Interviewer: A helical glutamate lies amid the patch this nanobody faces on its target, a CGGC domain-containing protein from Bacillota.

The target sequence is MKIAIIACENTNGTCSTMGCFKAYNNRNKAFSIYEKDEDLEMMAFATCDACSKNSDENLLKTAKKLQESGVKRIHLAVCIIKKCTANRAHEIKQIFENHNIEVIEGTH

The starting nanobody is QVQLVESGGALVQPGGSLRLSCAASGFTVSKYISRWYRQAPGKEREWVAGMLRGGSDTSYEDSVKGRFTISRDDARNTVYLQMNSLKPEDTAVYYCNVIITELYWGQGTQVTVSS

Predicted structure:
């Protein structure tokens, strides 16, 4: 199964991204839904400016690229969940779902 | 051939009310995120209100909360913005926006609030 992580652009330079990849590599936290022998392919770690005026354009471009690459599921990193309003997090979820991509809230 | 056509903009006095309409064609509006934006002269376009697919989850910019209501008529495939207690600061071109696989915008409708 091809998957990806979507994180907040505002953490760029202040976050090493290690928490997300440690959780993925260990099948820990939100990645515990995957069996240890499940064939996973991490296709992307992408950022979005989810809280900015132009975040929709970036999210739509990302969703289209992931869909075309055969990604079936994404994980929204905890930085998006904690920093965005509940309504905006729900909008992000619906954007990806409208591209036939399942959305899991959380990484670590 | 997605198309959005706004209407209902007018000149009104402060304290007045208007209802804007966004007639959609080429897609079913209730399946997607609908939003209203506005742009005052010399300013950037700003988000005003949004409605998730399914219609029950709505949100508003702080300055319009309690005065504006986004709604939808699925039979007419039309999104509305009910604007009450209008202020001169609400003067702008109002745009309908829908998120499908791309962003779609209407042409805009002018709202002018002045005494």
């Amino acid at each position: 199964m091809k998957i990806a992580i979507i994180a907040c652009e505002n953490t760029n330079g202040t976050c090493s991204t290690m928490g997300c990849f440690k959780a993925y590599n260990n099948r820990n936290k939100a990645f515990s839904i995957y069996e240890k022998d499940e064939d996973l392919e991490m296709m992307a770690f992408a950022t979005c400016d989810a809280c900015s005026k132009n975040s929709d354009e970036n999210l739509l471009k990302t969703a289209k690229k992931l869909q075309e690459s055969g990604v079936k599921r994404i994980h929204l990193a905890v930085c998006i969940i904690k920093k965005c309003t509940a309504n905006r997090a729900h909008e992000i979820k619906q954007i990806f779902e409208n591209h036939n991509i399942e959305v899991i809230e959380g990484t670590h | 051939q997605v198309q959005l056509v706004e209407s209902g903009g007018a000149l009104v006095q402060p304290g007045g009310s208007l209802r804007l309409s966004c007639a959609a064609s080429g897609f079913t509006v209730s399946k997607y995120i609908s939003r209203w934006y506005r742009q005052a002269p010399g300013k950037e376009r700003e988000w005003v209100a949004g409605m998730l697919r399914g219609g029950s989850d709505t949100s508003y910019e702080d300055s319009v909360k309690g005065r504006f209501t986004i709604s939808r008529d699925d039979a007419r495939n039309t999104v509305y913005l009910q604007m009450n207690s209008l202020k001169p600061e609400d003067t702008a071109v109002y745009y309908c926006n829908v998120i499908i696989t791309e962003l779609y915008w209407g042409q805009g409708t002018q709202v002018t609030v002045s005494s």

How should I read the steps?

Designer: Every structure and binding effect here is computed, not measured. Numbering runs sequentially along each chain, without an antibody scheme, making that target glutamate Glu91. Each step changes the best binder so far, the parent.

Interviewer: Is Ile33 to Trp, with Ser59 to His, an upgrade?

Designer: No, it's a large predicted downgrade. In the parent, Ile33 of CDR1 rests against target Glu91 and Gln94, while Ser59 of CDR2 hydrogen-bonds to target Asn87. The variant has no reliable pose, and this step cannot separate the changes.

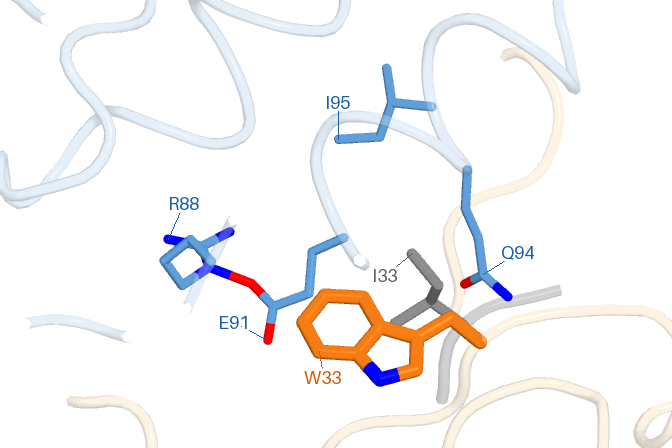
Ile33 to Trp, with the old side chain gray, the new one orange, and target Arg88, Glu91, Gln94 and Ile95 blue. Only one of the repeated predictions is pictured each time, with dashes for its possible hydrogen bonds; the text goes by what most predictions agree on, which may be fewer bonds.

Interviewer: Does Leu52 to Asn leave binding better or worse?

Designer: Far worse, as modelled. This CDR2 leucine lies against target His90, Glu91 and Gln94. Polar residues offer carbon surfaces too, which asparagine probably covers poorly, though its own placement is uncertain.

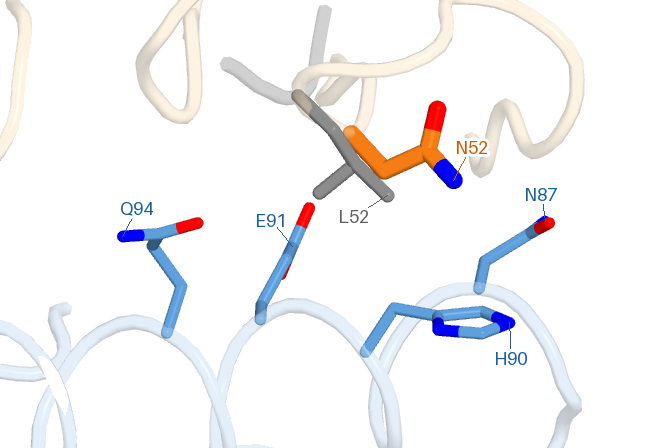
Leu52 to Asn, with target His90, Glu91 and Gln94.

Interviewer: What is the expected effect of Ser59 to Lys with Ile99 to Leu?

Designer: They are expected to diminish binding. The parent's serine bonds to target Asn87, and its Ile99, in CDR3, touches target Leu60 and Ile95. No dependable pose emerges to show which change does the harm.

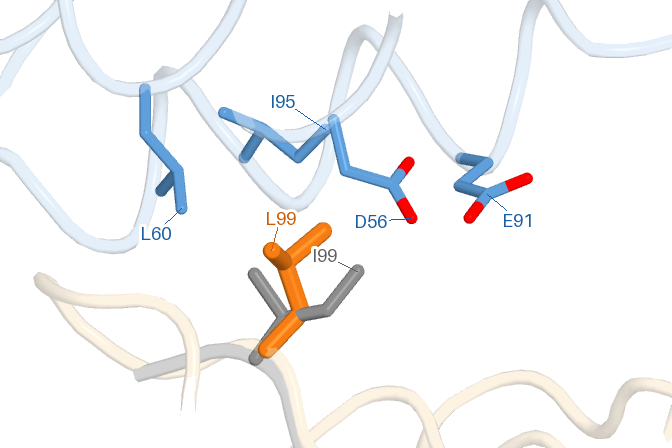
Ile99 to Leu, with target Leu60 and Ile95.

Interviewer: In which direction do Tyr32 to Phe and Leu103 to Met push binding?

Designer: Upward, by prediction, and both carry forward. The CDR1 ring at 32 still meets target Asn98. In CDR3, leucine touches target Asp56, Glu57 and Leu60, whereas methionine keeps only Leu60. Elsewhere, binder Asp57 gains a hydrogen bond to target Asn87, and binder Ile99 leaves target Ile95, suggesting a shift in seating.

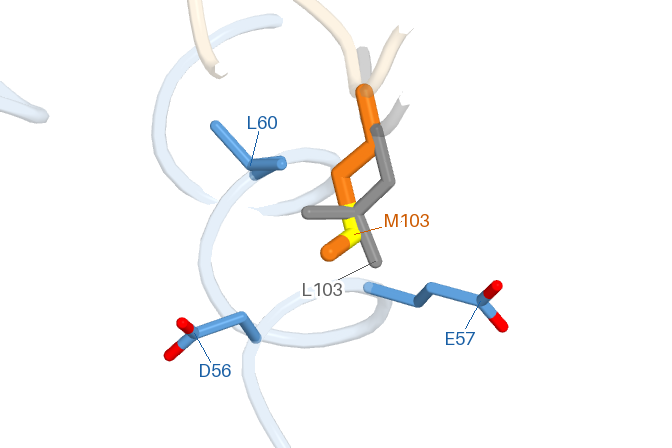
Leu103 to Met, with target Asp56, Glu57 and Leu60.

Interviewer: Is the binder improved by Phe32 to His and Leu52 to His?

Designer: It appears not; predicted binding worsens sharply, with no trustworthy pose. Both changes replace hydrophobic side chains with a more polar ring, which may spoil packing on target Asn98, or on His90, Glu91 and Gln94.

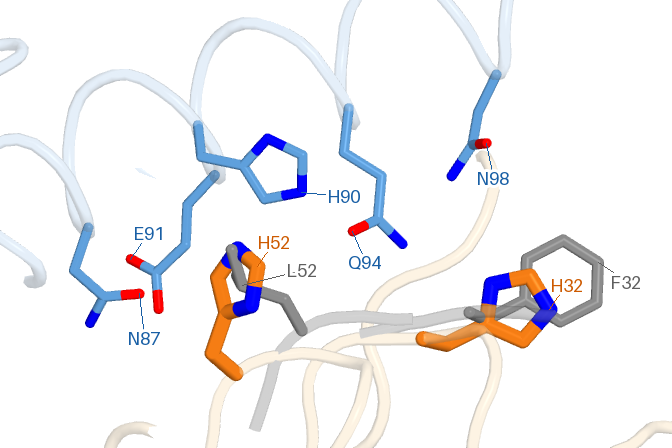
Leu52 to His and Phe32 to His, with target His90, Glu91, Gln94 and Asn98.

Interviewer: Will the target be bound less tightly after Met103 to Leu?

Designer: Yes, less tightly in the prediction, so methionine stays. Leucine regains target Asp56 and Glu57, but binder Asp57 loses its hydrogen bond to target Asn87. This reversal isolates a benefit from methionine, perhaps through how the whole binder sits.

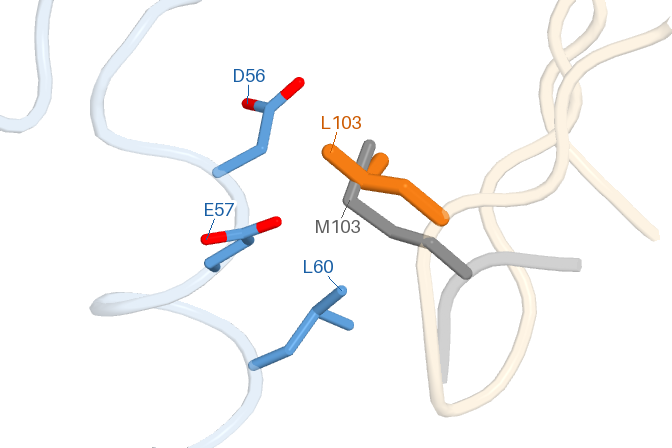
Met103 to Leu, with target Asp56, Glu57 and Leu60.

Interviewer: Is Arg35 to Pro, with Ile99 to Val, an upgrade?

Designer: No, it's a steep computed downgrade, without a credible pose. The parent's Arg35, in CDR1, forms salt bridges with target Asp56 and Glu91. Proline removes that charge and may distort the backbone, while valine may fall short of target Leu60.

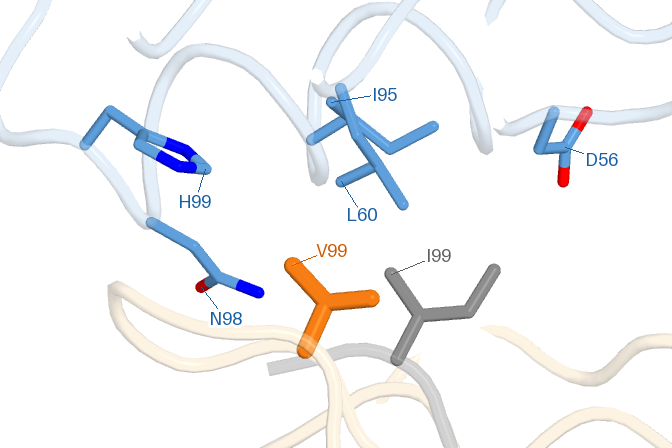
Ile99 to Val, with target Asp56, Leu60 and Ile95.

Interviewer: Tell me whether binder Asp57 to Glu leaves binding better or worse.

Designer: Better, as predicted, and it joins the parent. This CDR2 residue keeps its hydrogen bond to target Asn87, adds one to His90, and moves its packing onto that histidine. The extra methylene plausibly supplies the reach.

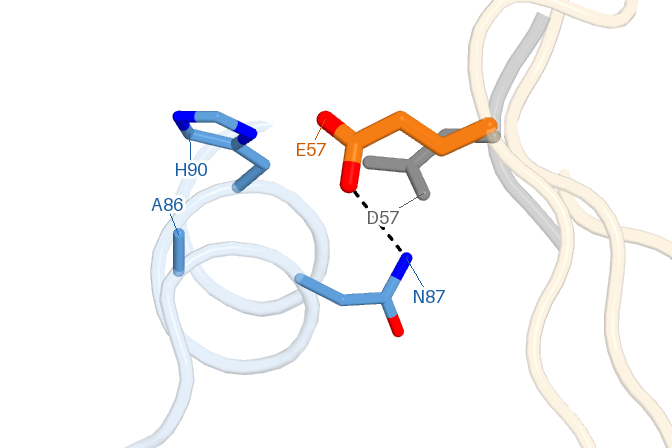
Asp57 to Glu, with target Ala86, Asn87 and His90.

Interviewer: What should I expect from Arg35 to Ser?

Designer: It is expected to diminish binding greatly. Arginine pairs with target Asp56 and Glu91 and touches Lys53, despite the like-charged Arg88 nearby. The serine variant cannot be placed reliably, probably because a short, neutral group cannot bridge those acids.

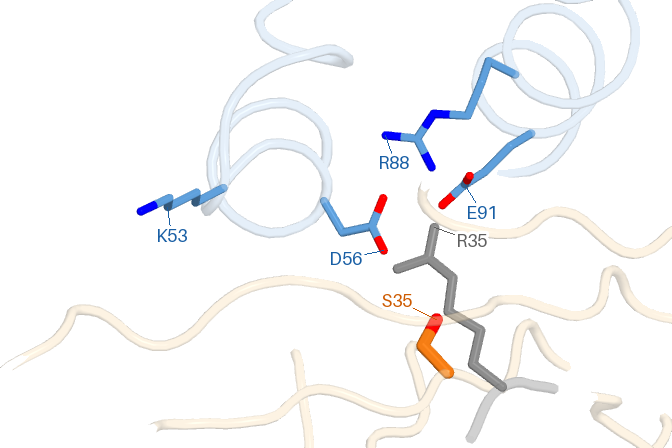
Arg35 to Ser, with target Lys53, Asp56, Arg88 and Glu91.

Interviewer: Which way does Ile33 to Trp push binding on its own?

Designer: Far downward in the prediction, even with binder Ser59 intact. The pose is unresolved, but the indole may be too bulky where isoleucine meets target Glu91 and Gln94.

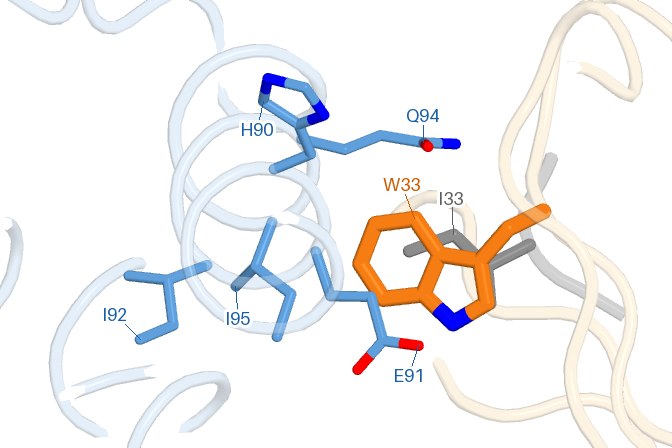
Ile33 to Trp, with target Glu91, Gln94 and Ile95.

Interviewer: Is the binder improved by Ile33 to Lys?

Designer: It appears not; modelled binding worsens greatly, with no settled pose. Target Glu91 might seem to invite a positive charge, but the spot beside it and Gln94 seems to need compact, nonpolar packing.

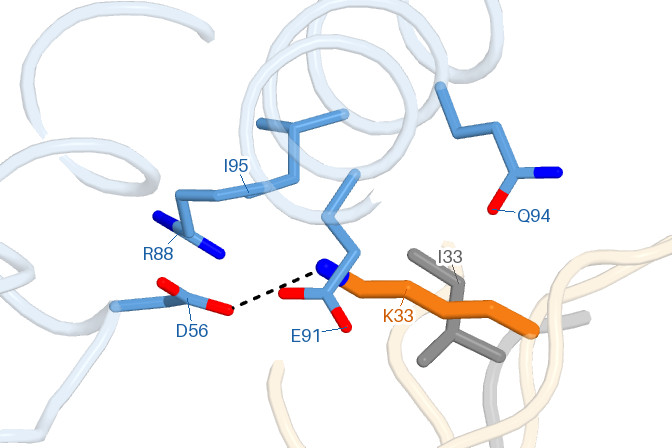
Ile33 to Lys, with target Arg88, Glu91 and Gln94.

Interviewer: Will the target be held less tightly after Ile100 to Asn?

Designer: Yes, less tightly, by computation. This CDR3 position trades a backbone hydrogen bond to target Asn98 for simple contact. Binder Arg53 gains a bond to that asparagine, but packing on target Lys53 and Asp56 is reduced. Isoleucine may help position the loop.

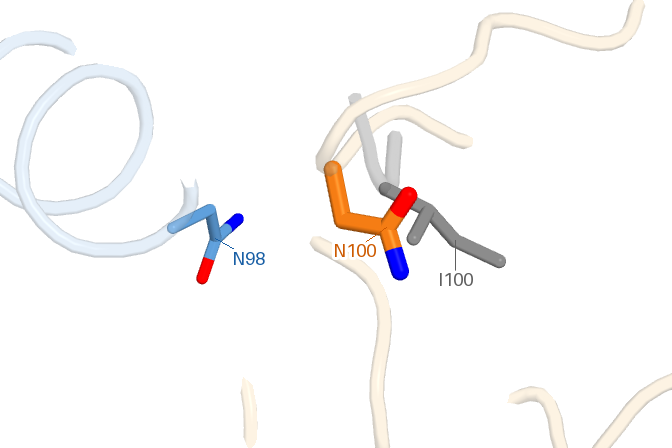
Ile100 to Asn, with target Asn98.

Interviewer: Is Leu52 to Thr an upgrade?

Designer: No, it's a large predicted downgrade, and the pose is uncertain. Leucine here covers target His90 and Glu91. Threonine is shorter and more polar, so, like asparagine, it probably cannot replace that packing.

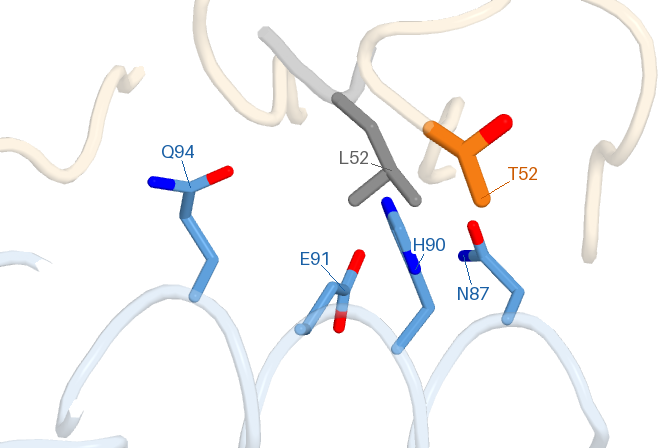
Leu52 to Thr, with target His90, Glu91 and Gln94.

Interviewer: Do Ile33 to Gln and Arg53 to Gln leave binding better or worse?

Designer: Far worse, as computed, with no convincing pose. The parent's Arg53, in CDR2, forms a salt bridge with target Glu97, leans on Gln94 and makes a backbone hydrogen bond to it. Losing isoleucine against target Glu91 and Gln94 could suffice, but neither change is isolated.

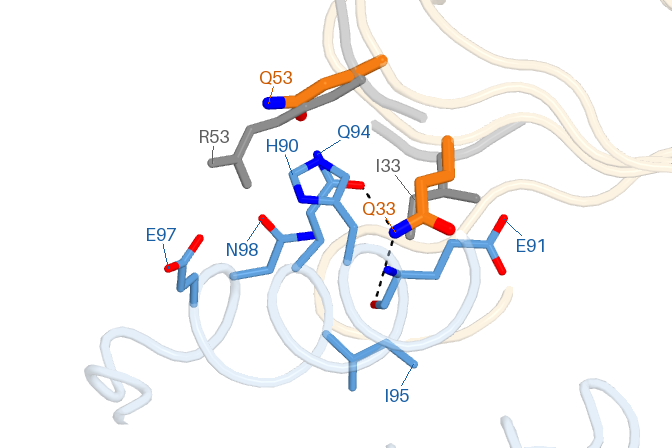
Ile33 to Gln and Arg53 to Gln, with target Glu91, Gln94 and Glu97.

Interviewer: What is the expected effect of Arg53 to Gly?

Designer: It is expected to enhance binding, and it carries forward. The salt bridge to target Glu97 and the packing on Gln94 disappear, yet the backbone bond survives. Binder Glu57 shifts its packing from target His90 to Asn87. These contacts don't explain the gain; glycine's backbone freedom might.

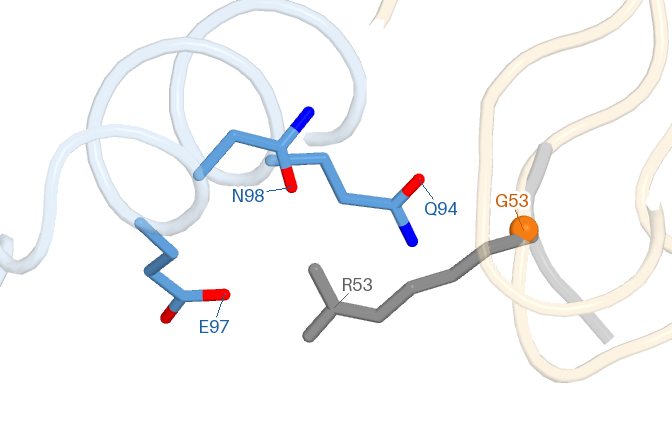
Arg53 to Gly, with target Gln94, Glu97 and Asn98.

Interviewer: In which direction does Met103 to Glu push binding?

Designer: Steeply downward, as modelled. Glutamate still touches target Leu60 and adds hydrogen bonds to target Ser55 and the Asp56 backbone. However, it brings negative charge close to that aspartate, and repulsion probably outweighs the new bonds.

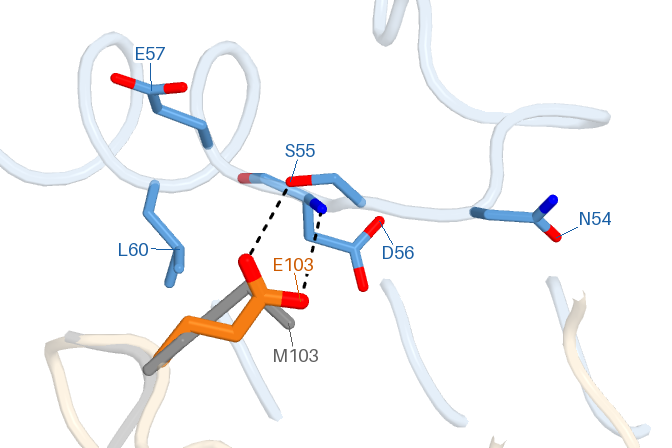
Met103 to Glu, with target Ser55, Asp56 and Leu60.

Interviewer: Is the binder improved by Phe32 to Tyr with Arg35 to Lys?

Designer: It appears so in the prediction, and both are kept. Tyrosine maintains contact with target Asn98, and lysine preserves the bridges to target Asp56 and Glu91, still near Arg88. Binder Glu57 gains packing on target His90, and binder Ile99 on target Asp56. Neither change can take sole credit.

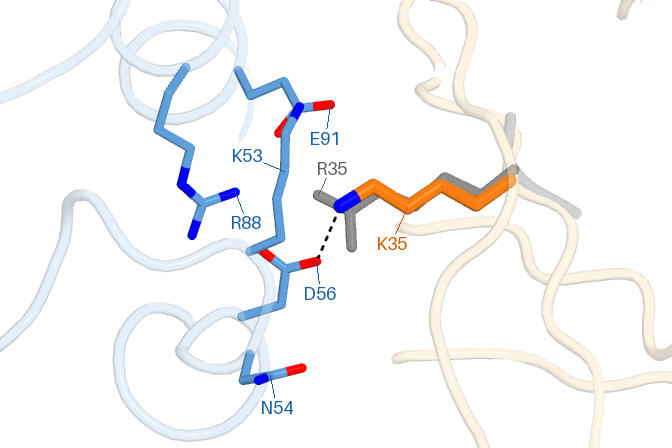
Arg35 to Lys, with target Asp56, Arg88 and Glu91.

Interviewer: Will the target be bound less tightly after Lys35 to Tyr and Gly53 to Asp?

Designer: Yes, far less tightly by prediction, with no reliable pose. Tyrosine gives up the charge that pairs with target Asp56 and Glu91, while aspartate might disturb the backbone bond to target Gln94. Either could contribute.

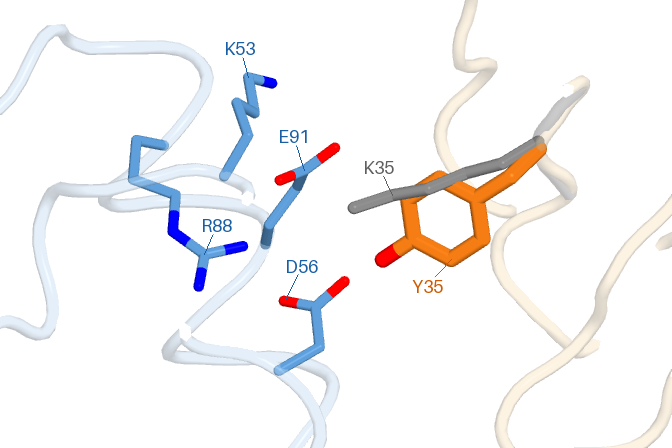
Lys35 to Tyr, laid onto the parent's pose, with target Asp56, Arg88 and Glu91.

Interviewer: Which design comes out best?

Designer: The one carrying Arg35 to Lys, Arg53 to Gly, Asp57 to Glu and Leu103 to Met, with Tyr32 restored. It is predicted to bind far better than the start, and its interface is modelled with confidence.

Its sequence is QVQLVESGGALVQPGGSLRLSCAASGFTVSKYISKWYRQAPGKEREWVAGMLGGGSETSYEDSVKGRFTISRDDARNTVYLQMNSLKPEDTAVYYCNVIITEMYWGQGTQVTVSS

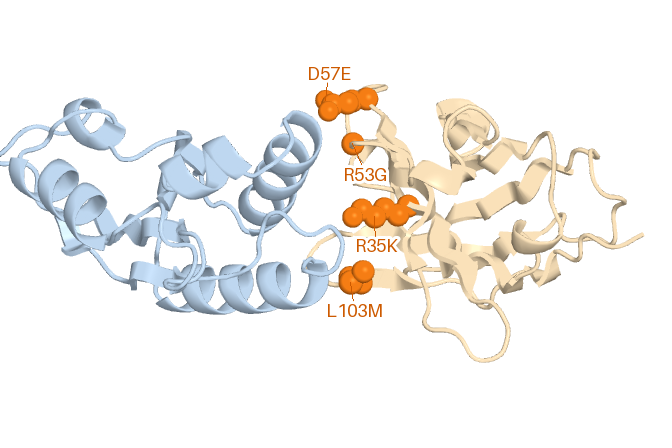
The whole final complex, with the target pale blue, the binder pale orange and side chains that differ from the start as orange spheres.

Interviewer: What does this target want from a binder?

Designer: The predictions favor aliphatic side chains against the target helix bearing His90, Glu91 and Gln94, namely binder Ile33 and Leu52, and a positive charge at binder 35 bridging target Asp56 and Glu91. Around that core, they favor glutamate at binder 57 reaching target Asn87 and His90, and methionine at binder 103 against target Leu60. Binder Gly53 and Ile100 are preferred where backbone bonds meet target Gln94 and Asn98, and either tyrosine or phenylalanine serves at binder 32.

On the binder, they argue against bulk or positive charge at 33, polar replacements at 52 and 100, a neutral residue at 35, and an acid at 103.